The target is a Spy/CpxP family protein refolding chaperone from Ignavibacteria.

Target sequence: MKQLILFVIIFSLSTNLFSQPNNPKMHPPKEKLSKYLNLTAEQEKKINDLNYNLRKSEIDLKSKINKNRLELKKLIDDGNIDEKKILQLVDDNSKLQAEIKNMKMKKWLDIYKILDKEQQQKWIKGFQKITEPGFMKNKMKERMKDRIHEFRHNKMR

Starting binder: MSELMEKVIRVMENVESDDFEEEYSKLYDEVEAALEDSDDEDEREDLEEWLFLLELLYDFYQILFKN

Computed backbone of the complex, before any changes:
Amino acid sequence: MKQLILFVIIFSLSTNLFSQPNNPKMHPPKEKLSKYLNLTAEQEKKINDLNYNLRKSEIDLKSKINKNRLELKKLIDDGNIDEKKILQLVDDNSKLQAEIKNMKMKKWLDIYKILDKEQQQKWIKGFQKITEPGFMKNKMKERMKDRIHEFRHNKMR
Amino acid sequence: MSELMEKVIRVMENVESDDFEEEYSKLYDEVEAALEDSDDEDEREDLEEWLFLLELLYDFYQILFKN
Repeated sequence: MKQLILFVIIFSLSTNLFSQPNNPKMHPPKEKLSKYLNLTAEQEKKINDLNYNLRKSEIDLKSKINKNRLELKKLIDDGNIDEKKILQLVDDNSKLQAEIKNMKMKKWLDIYKILDKEQQQKWIKGFQKITEPGFMKNKMKERMKDRIHEFRHNKMR
Repeated sequence: MSELMEKVIRVMENVESDDFEEEYSKLYDEVEAALEDSDDEDEREDLEEWLFLLELLYDFYQILFKN
């Protein structure tokens, strides 16, 4: 129990404390997304506004999650095993995390609506690749098969 | 060859790691440096796609890859 609670608190604190919102060195700009999709200046501005609004809301929700995690830790550390309060804190955090997930998906959908049809294809394929990296592994296996055939014919060393 | 692609796949597969943000940042810089050094148009397209995928991954890693 102590190790499980310590994991939860350390994970939560490290993601919020080390990921400061205004540290440009730690967060690469979205410049490569813009180039890969060939965004217009107008599209880029709309997407930047969506990112800004999500970041503001996410900061507020993550702060609430962190406060609830600290309250849970205090109950346990004090030996105050209040079942109803503990379960309520867990339930509250589950709802807050679901809200964050929904807002991130809403942003993805809002960006999709801003894009033209060619850009939308890249947007969808990109999402598929990050959720199932196996597609990239299949392409890598195909490329490695071609290189193995080349290498075997050449017998280079 | 494709060692960089394997690193990209590995980062995507290990989004639950405590090191994710540090490893993501190091890998992003490595791919960006490779793009700056490349003159091969096919290689540059792959590297640009990988930077795009990494940026997209960062937006979603906490919600799509956790059980």

Nothing here rests on measurement; every structure and every effect on binding is predicted.

The first variant is L53V, on the binder's third helix, where Leu53 lies against the target's Gly126, Lys129, Ile130 and Met136. With this swap, the target is predicted to find the binder a looser partner. Valine keeps only Lys129, and the pose shifts, bringing binder Trp50 against target Met136. The shorter side chain probably cannot span the patch, and the starting design remains the current lead.

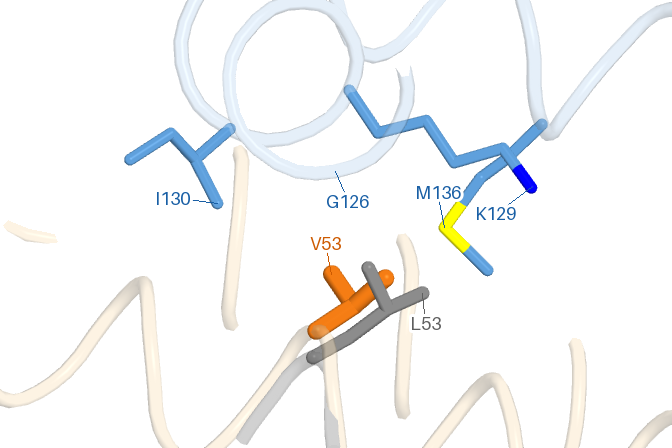
L53V, with the old side chain in gray, the new one in orange, and target Gly126, Lys129, Ile130 and Met136 in blue. Each close-up shows one of several predicted models, with close polar atoms joined by dashes; some don't hold up in repeat predictions, and the text doesn't count them.

One turn along, L56E replaces a leucine nestled among the target's Trp123, Gly126, Phe127 and Ile130. In the modelling, it appears to compromise binding severely. No reliable pose emerges, so there are no new contacts to read, but burying a carboxylate among those hydrophobic side chains would likely be costly.

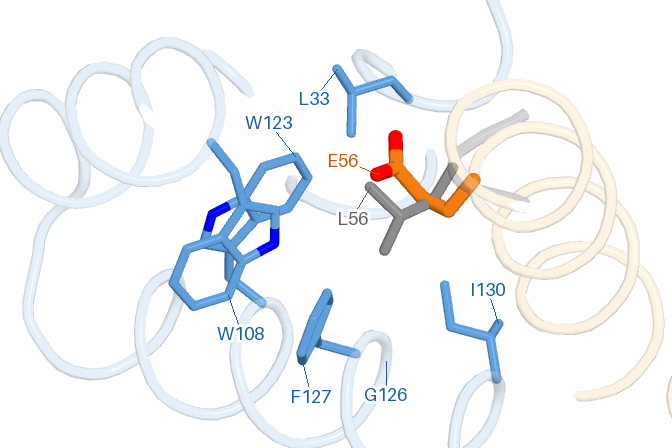
L56E among target Trp123, Gly126, Phe127 and Ile130.

L56S puts a small, uncharged polar residue in place of the same leucine. This too is a large predicted setback, again without a dependable pose. Charge alone cannot account for both results, which suggests that the site needs nonpolar bulk.

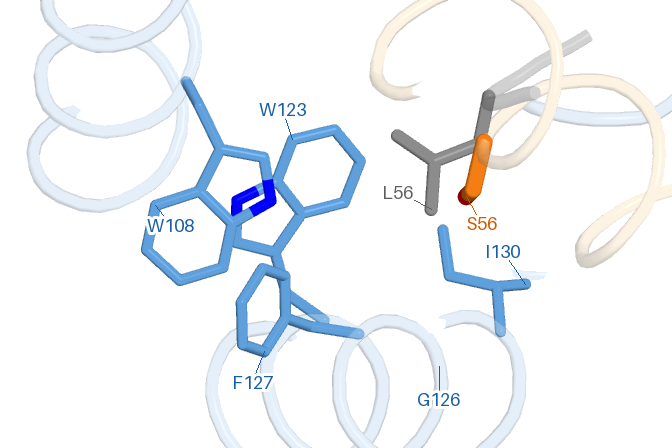
L56S with target Trp108, Trp123, Phe127 and Ile130.

At the end of the third helix, F65W enlarges a ring that touches target Ile130 and Thr131. The target is expected to find this variant a tighter partner, and it becomes the current lead. Oddly, Trp65 makes no lasting target contact. Binder Gln62 now meets target Lys104, and binder Ile63 meets target Met105, while the binder's Phe52, Leu56 and Phe60 shed some packing. The benefit may be indirect, through a resettling of the helix.

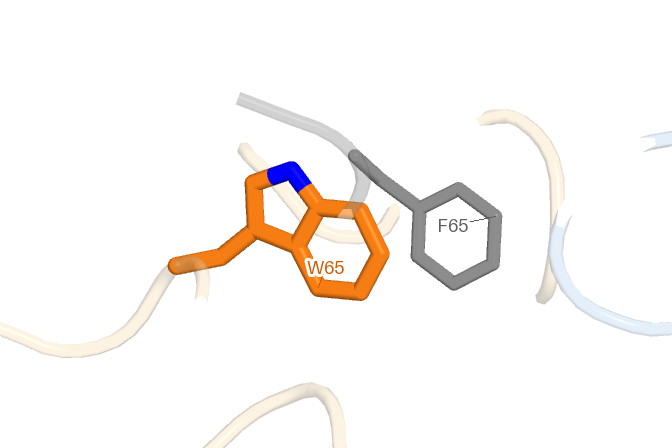
F65W, with the old binder laid onto the new pose and no target residue near enough to draw.

With Trp65 carried forward, E49G removes a third-helix glutamate that rests on target Tyr36 and forms a salt bridge with target Lys129. Computed binding suffers badly. Glycine only grazes Tyr36, the bridge is gone, and binder Leu53 loses target Ile130. Those losses are the likely cause, perhaps compounded by glycine's tendency to loosen a helix.

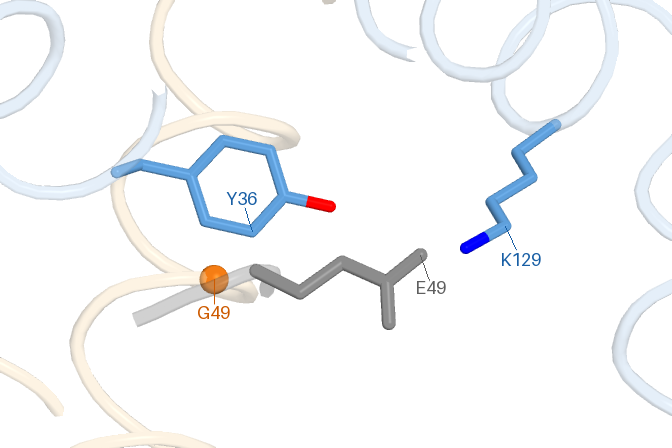
E49G beside target Tyr36 and Lys129.

F52Y adds a hydroxyl to a third-helix ring seated among the target's Leu33, Tyr36, Leu37 and Trp123. Introduced into the current lead, it is a predicted setback for binding. Tyrosine keeps Leu33 and Tyr36 but trades Leu37 and Trp123 for target Lys32. Presumably the hydroxyl, which needs water or a hydrogen-bond partner, draws the ring out of its hydrophobic seat.

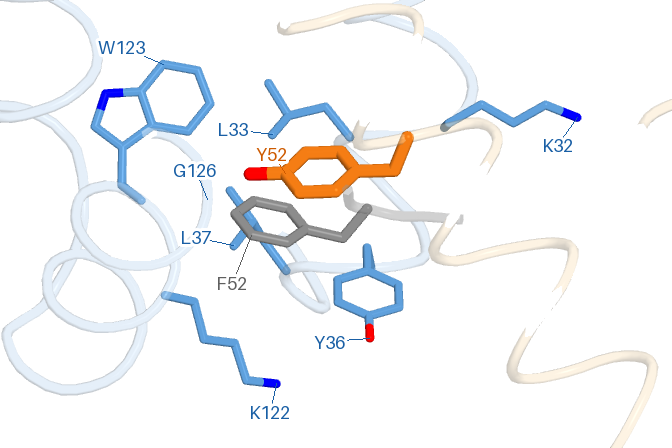
F52Y with target Lys32, Leu33, Tyr36, Leu37 and Trp123.

Next door, L51E changes a leucine that leans on target Lys32. The target is predicted to find this an essentially unchanged partner, and the swap is not kept. Glutamate lies along the same lysine without forming a salt bridge, so either side chain seems able to supply this modest contact.

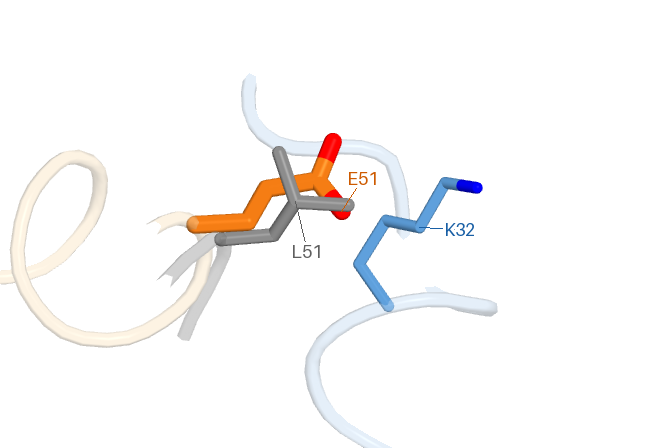
L51E next to target Lys32.

On the binder's first helix, I9V trims an isoleucine that touches target Met136 and Lys137. By computation it appears roughly neutral, and Ile9 stays. Valine holds both neighbors and also touches target Pro133, so a smaller branched residue apparently suffices.

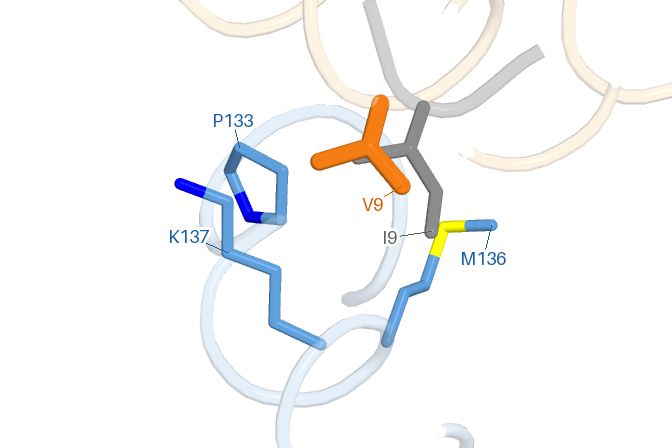
I9V facing target Pro133, Met136 and Lys137.

A turn earlier, M5L replaces a methionine lying against the target's Met136 and Met140. The swap is a predicted improvement for binding and joins Trp65 in the current lead. Leucine touches the same methionines, so the contacts do not explain the gain. One possibility is that a less flexible side chain gives up less freedom on binding.

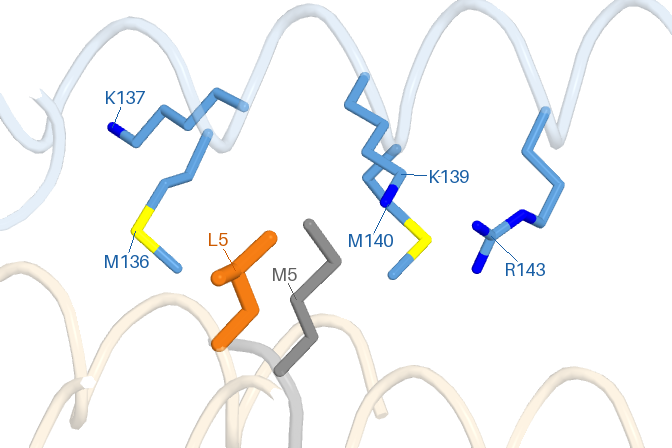
M5L near target Met136, Met140 and Arg143.

Back on the third helix, F60E replaces a ring surrounded by target Met105, Trp108, Phe127 and Ile130. With glutamate there, the target is expected to hold the binder more loosely. Glu60 abandons that cluster for a salt bridge with target Lys104, the pose shifts, and binder Gln62 loses its hold on that lysine. The new ion pair probably cannot repay the lost aromatic packing.

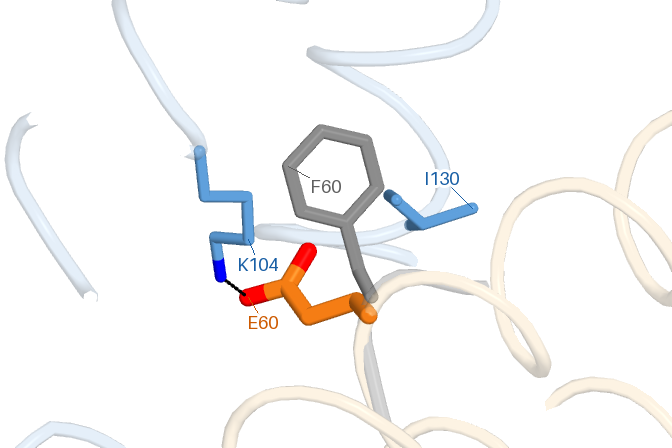
F60E with target Lys104 and Ile130, the old binder laid onto the new pose.

D40W falls in a binder loop, where Asp40 has no persistent contact with the target. Modelled binding appears about the same, and the aspartate is retained. Tryptophan finds no steady partner either, presumably because the loop lies outside the interface.

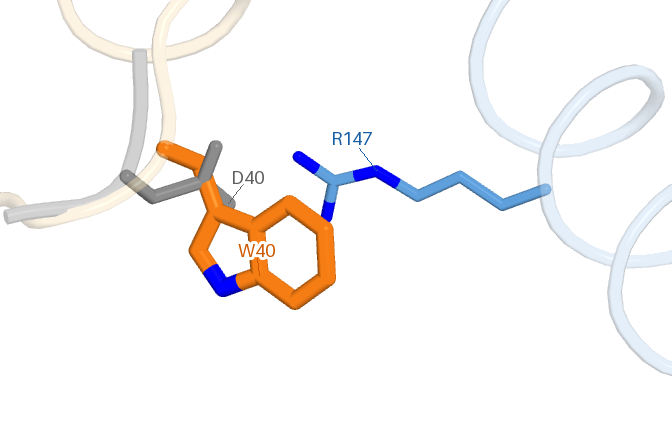
D40W with target Arg147.

Near the end of the third helix, I63Y changes an isoleucine that sits against target Lys104 and Met105. It is a setback for predicted binding. Tyrosine touches target Lys101 instead, and binder Gln62 loses its hydrogen bond and packing with Lys104. Binder Asp59 gains polar contacts, evidently too little to compensate. The ring may simply fit poorly where isoleucine sat.

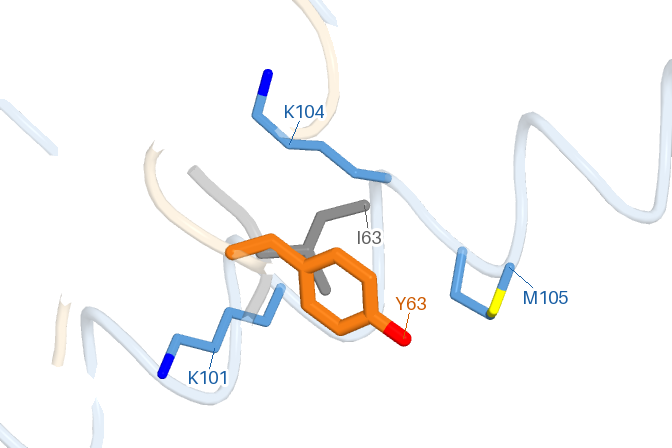
I63Y alongside target Lys101, Lys104 and Met105.

I9Y returns to the first helix, where Ile9 in the current lead touches target Pro133, Met136 and Lys137. The target is predicted to find this variant a looser partner. Tyrosine keeps only Lys137, although new salt bridges appear elsewhere. Since valine is tolerated, this patch seems to prefer a compact aliphatic side chain to a large ring.

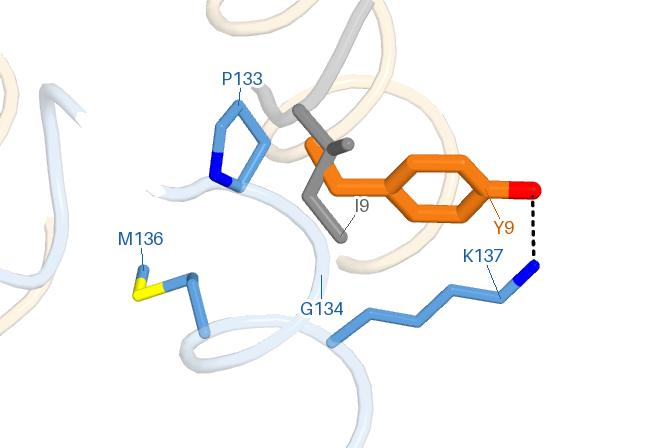
I9Y with target Pro133, Gly134, Met136 and Lys137.

Early in the third helix, D46Y replaces an aspartate that pairs with target Arg143. In the calculations, it appears to compromise binding heavily. Tyrosine lies against target Met140 and Arg143, but the salt bridge is lost, suggesting that charge matters more here than added surface.

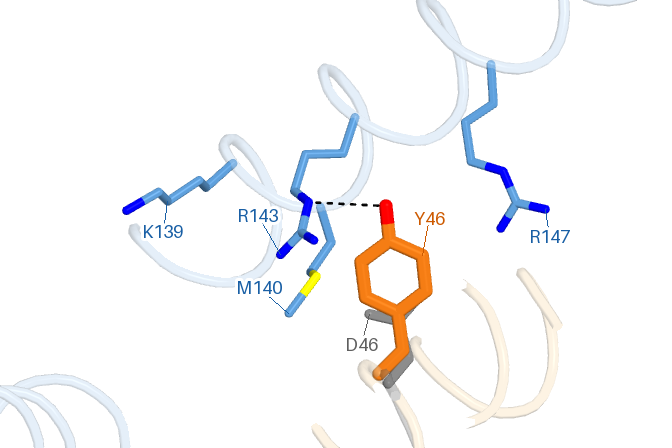
D46Y near target Met140, Arg143 and Arg147.

In the middle of that helix, E55N shortens and neutralizes a glutamate resting on target Lys32. The swap is a computed improvement for binding and enters the current lead. Asn55 has no stable target contact, and the binder gives up other contacts with target Lys32 and Leu33. In exchange, binder Glu48 hydrogen-bonds to target Ser34, and binder Glu13 forms a salt bridge with target Lys137. The gain plausibly comes from this rearrangement.

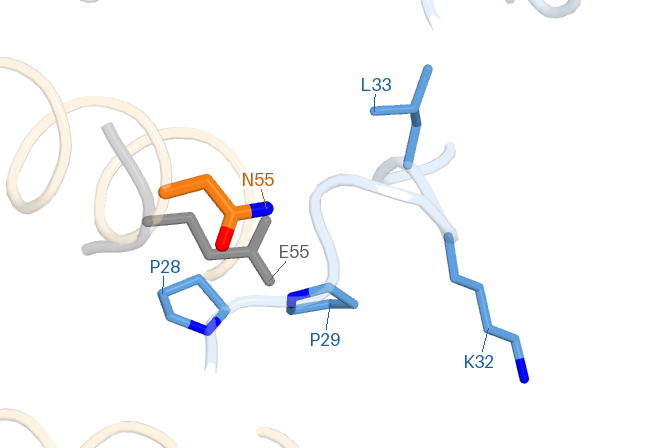
E55N with target Pro28, Pro29, Lys32 and Leu33.

I63M puts a flexible, unbranched chain in place of the isoleucine that contacts target Lys104 and Met105. The target is expected to find this a looser partner, so Ile63 stays. Like tyrosine, methionine moves to target Lys101, and binder Gln62 again lets go of Lys104. Isoleucine's shape, beyond its hydrophobicity, probably keeps this end of the helix seated.

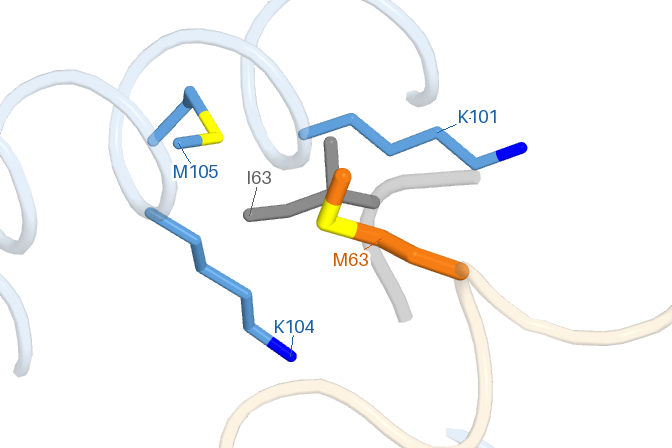
I63M beside target Lys101, Lys104 and Met105.

The best design overall carries M5L, E55N and F65W. It is predicted to bind far better than the starting binder, and its interface is modelled with confidence.

Final binder: MSELLEKVIRVMENVESDDFEEEYSKLYDEVEAALEDSDDEDEREDLEEWLFLLNLLYDFYQILWKN

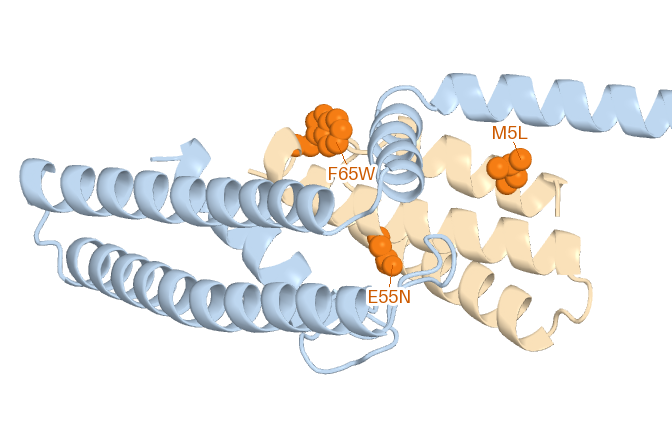
The final complex, with the target in pale blue, the binder in pale orange, and side chains that differ from the start as orange spheres.

Against this target, the predictions favor a hydrophobic stripe along the binder's third helix. That means phenylalanine at 52 for target Tyr36, Leu37 and Trp123, leucines at 53 and 56 around target Gly126 and Ile130, phenylalanine at 60 for target Trp108 and Phe127, and isoleucine at 63 for target Lys104 and Met105. They also favor acidic residues at binder positions 46 and 49, paired with target Arg143 and Lys129. On the first helix, leucine at 5 and isoleucine or valine at 9 suit the target's surface from Pro133 to Met140. Binder Asn55 and Trp65 seem to help indirectly, while positions 40 and 51 tolerate the one swap tried at each. The predictions disfavor polar groups in the stripe, a shorter side chain at 53, tyrosine at 9, tyrosine or methionine at 63, and loss of the acid at either 46 or 49.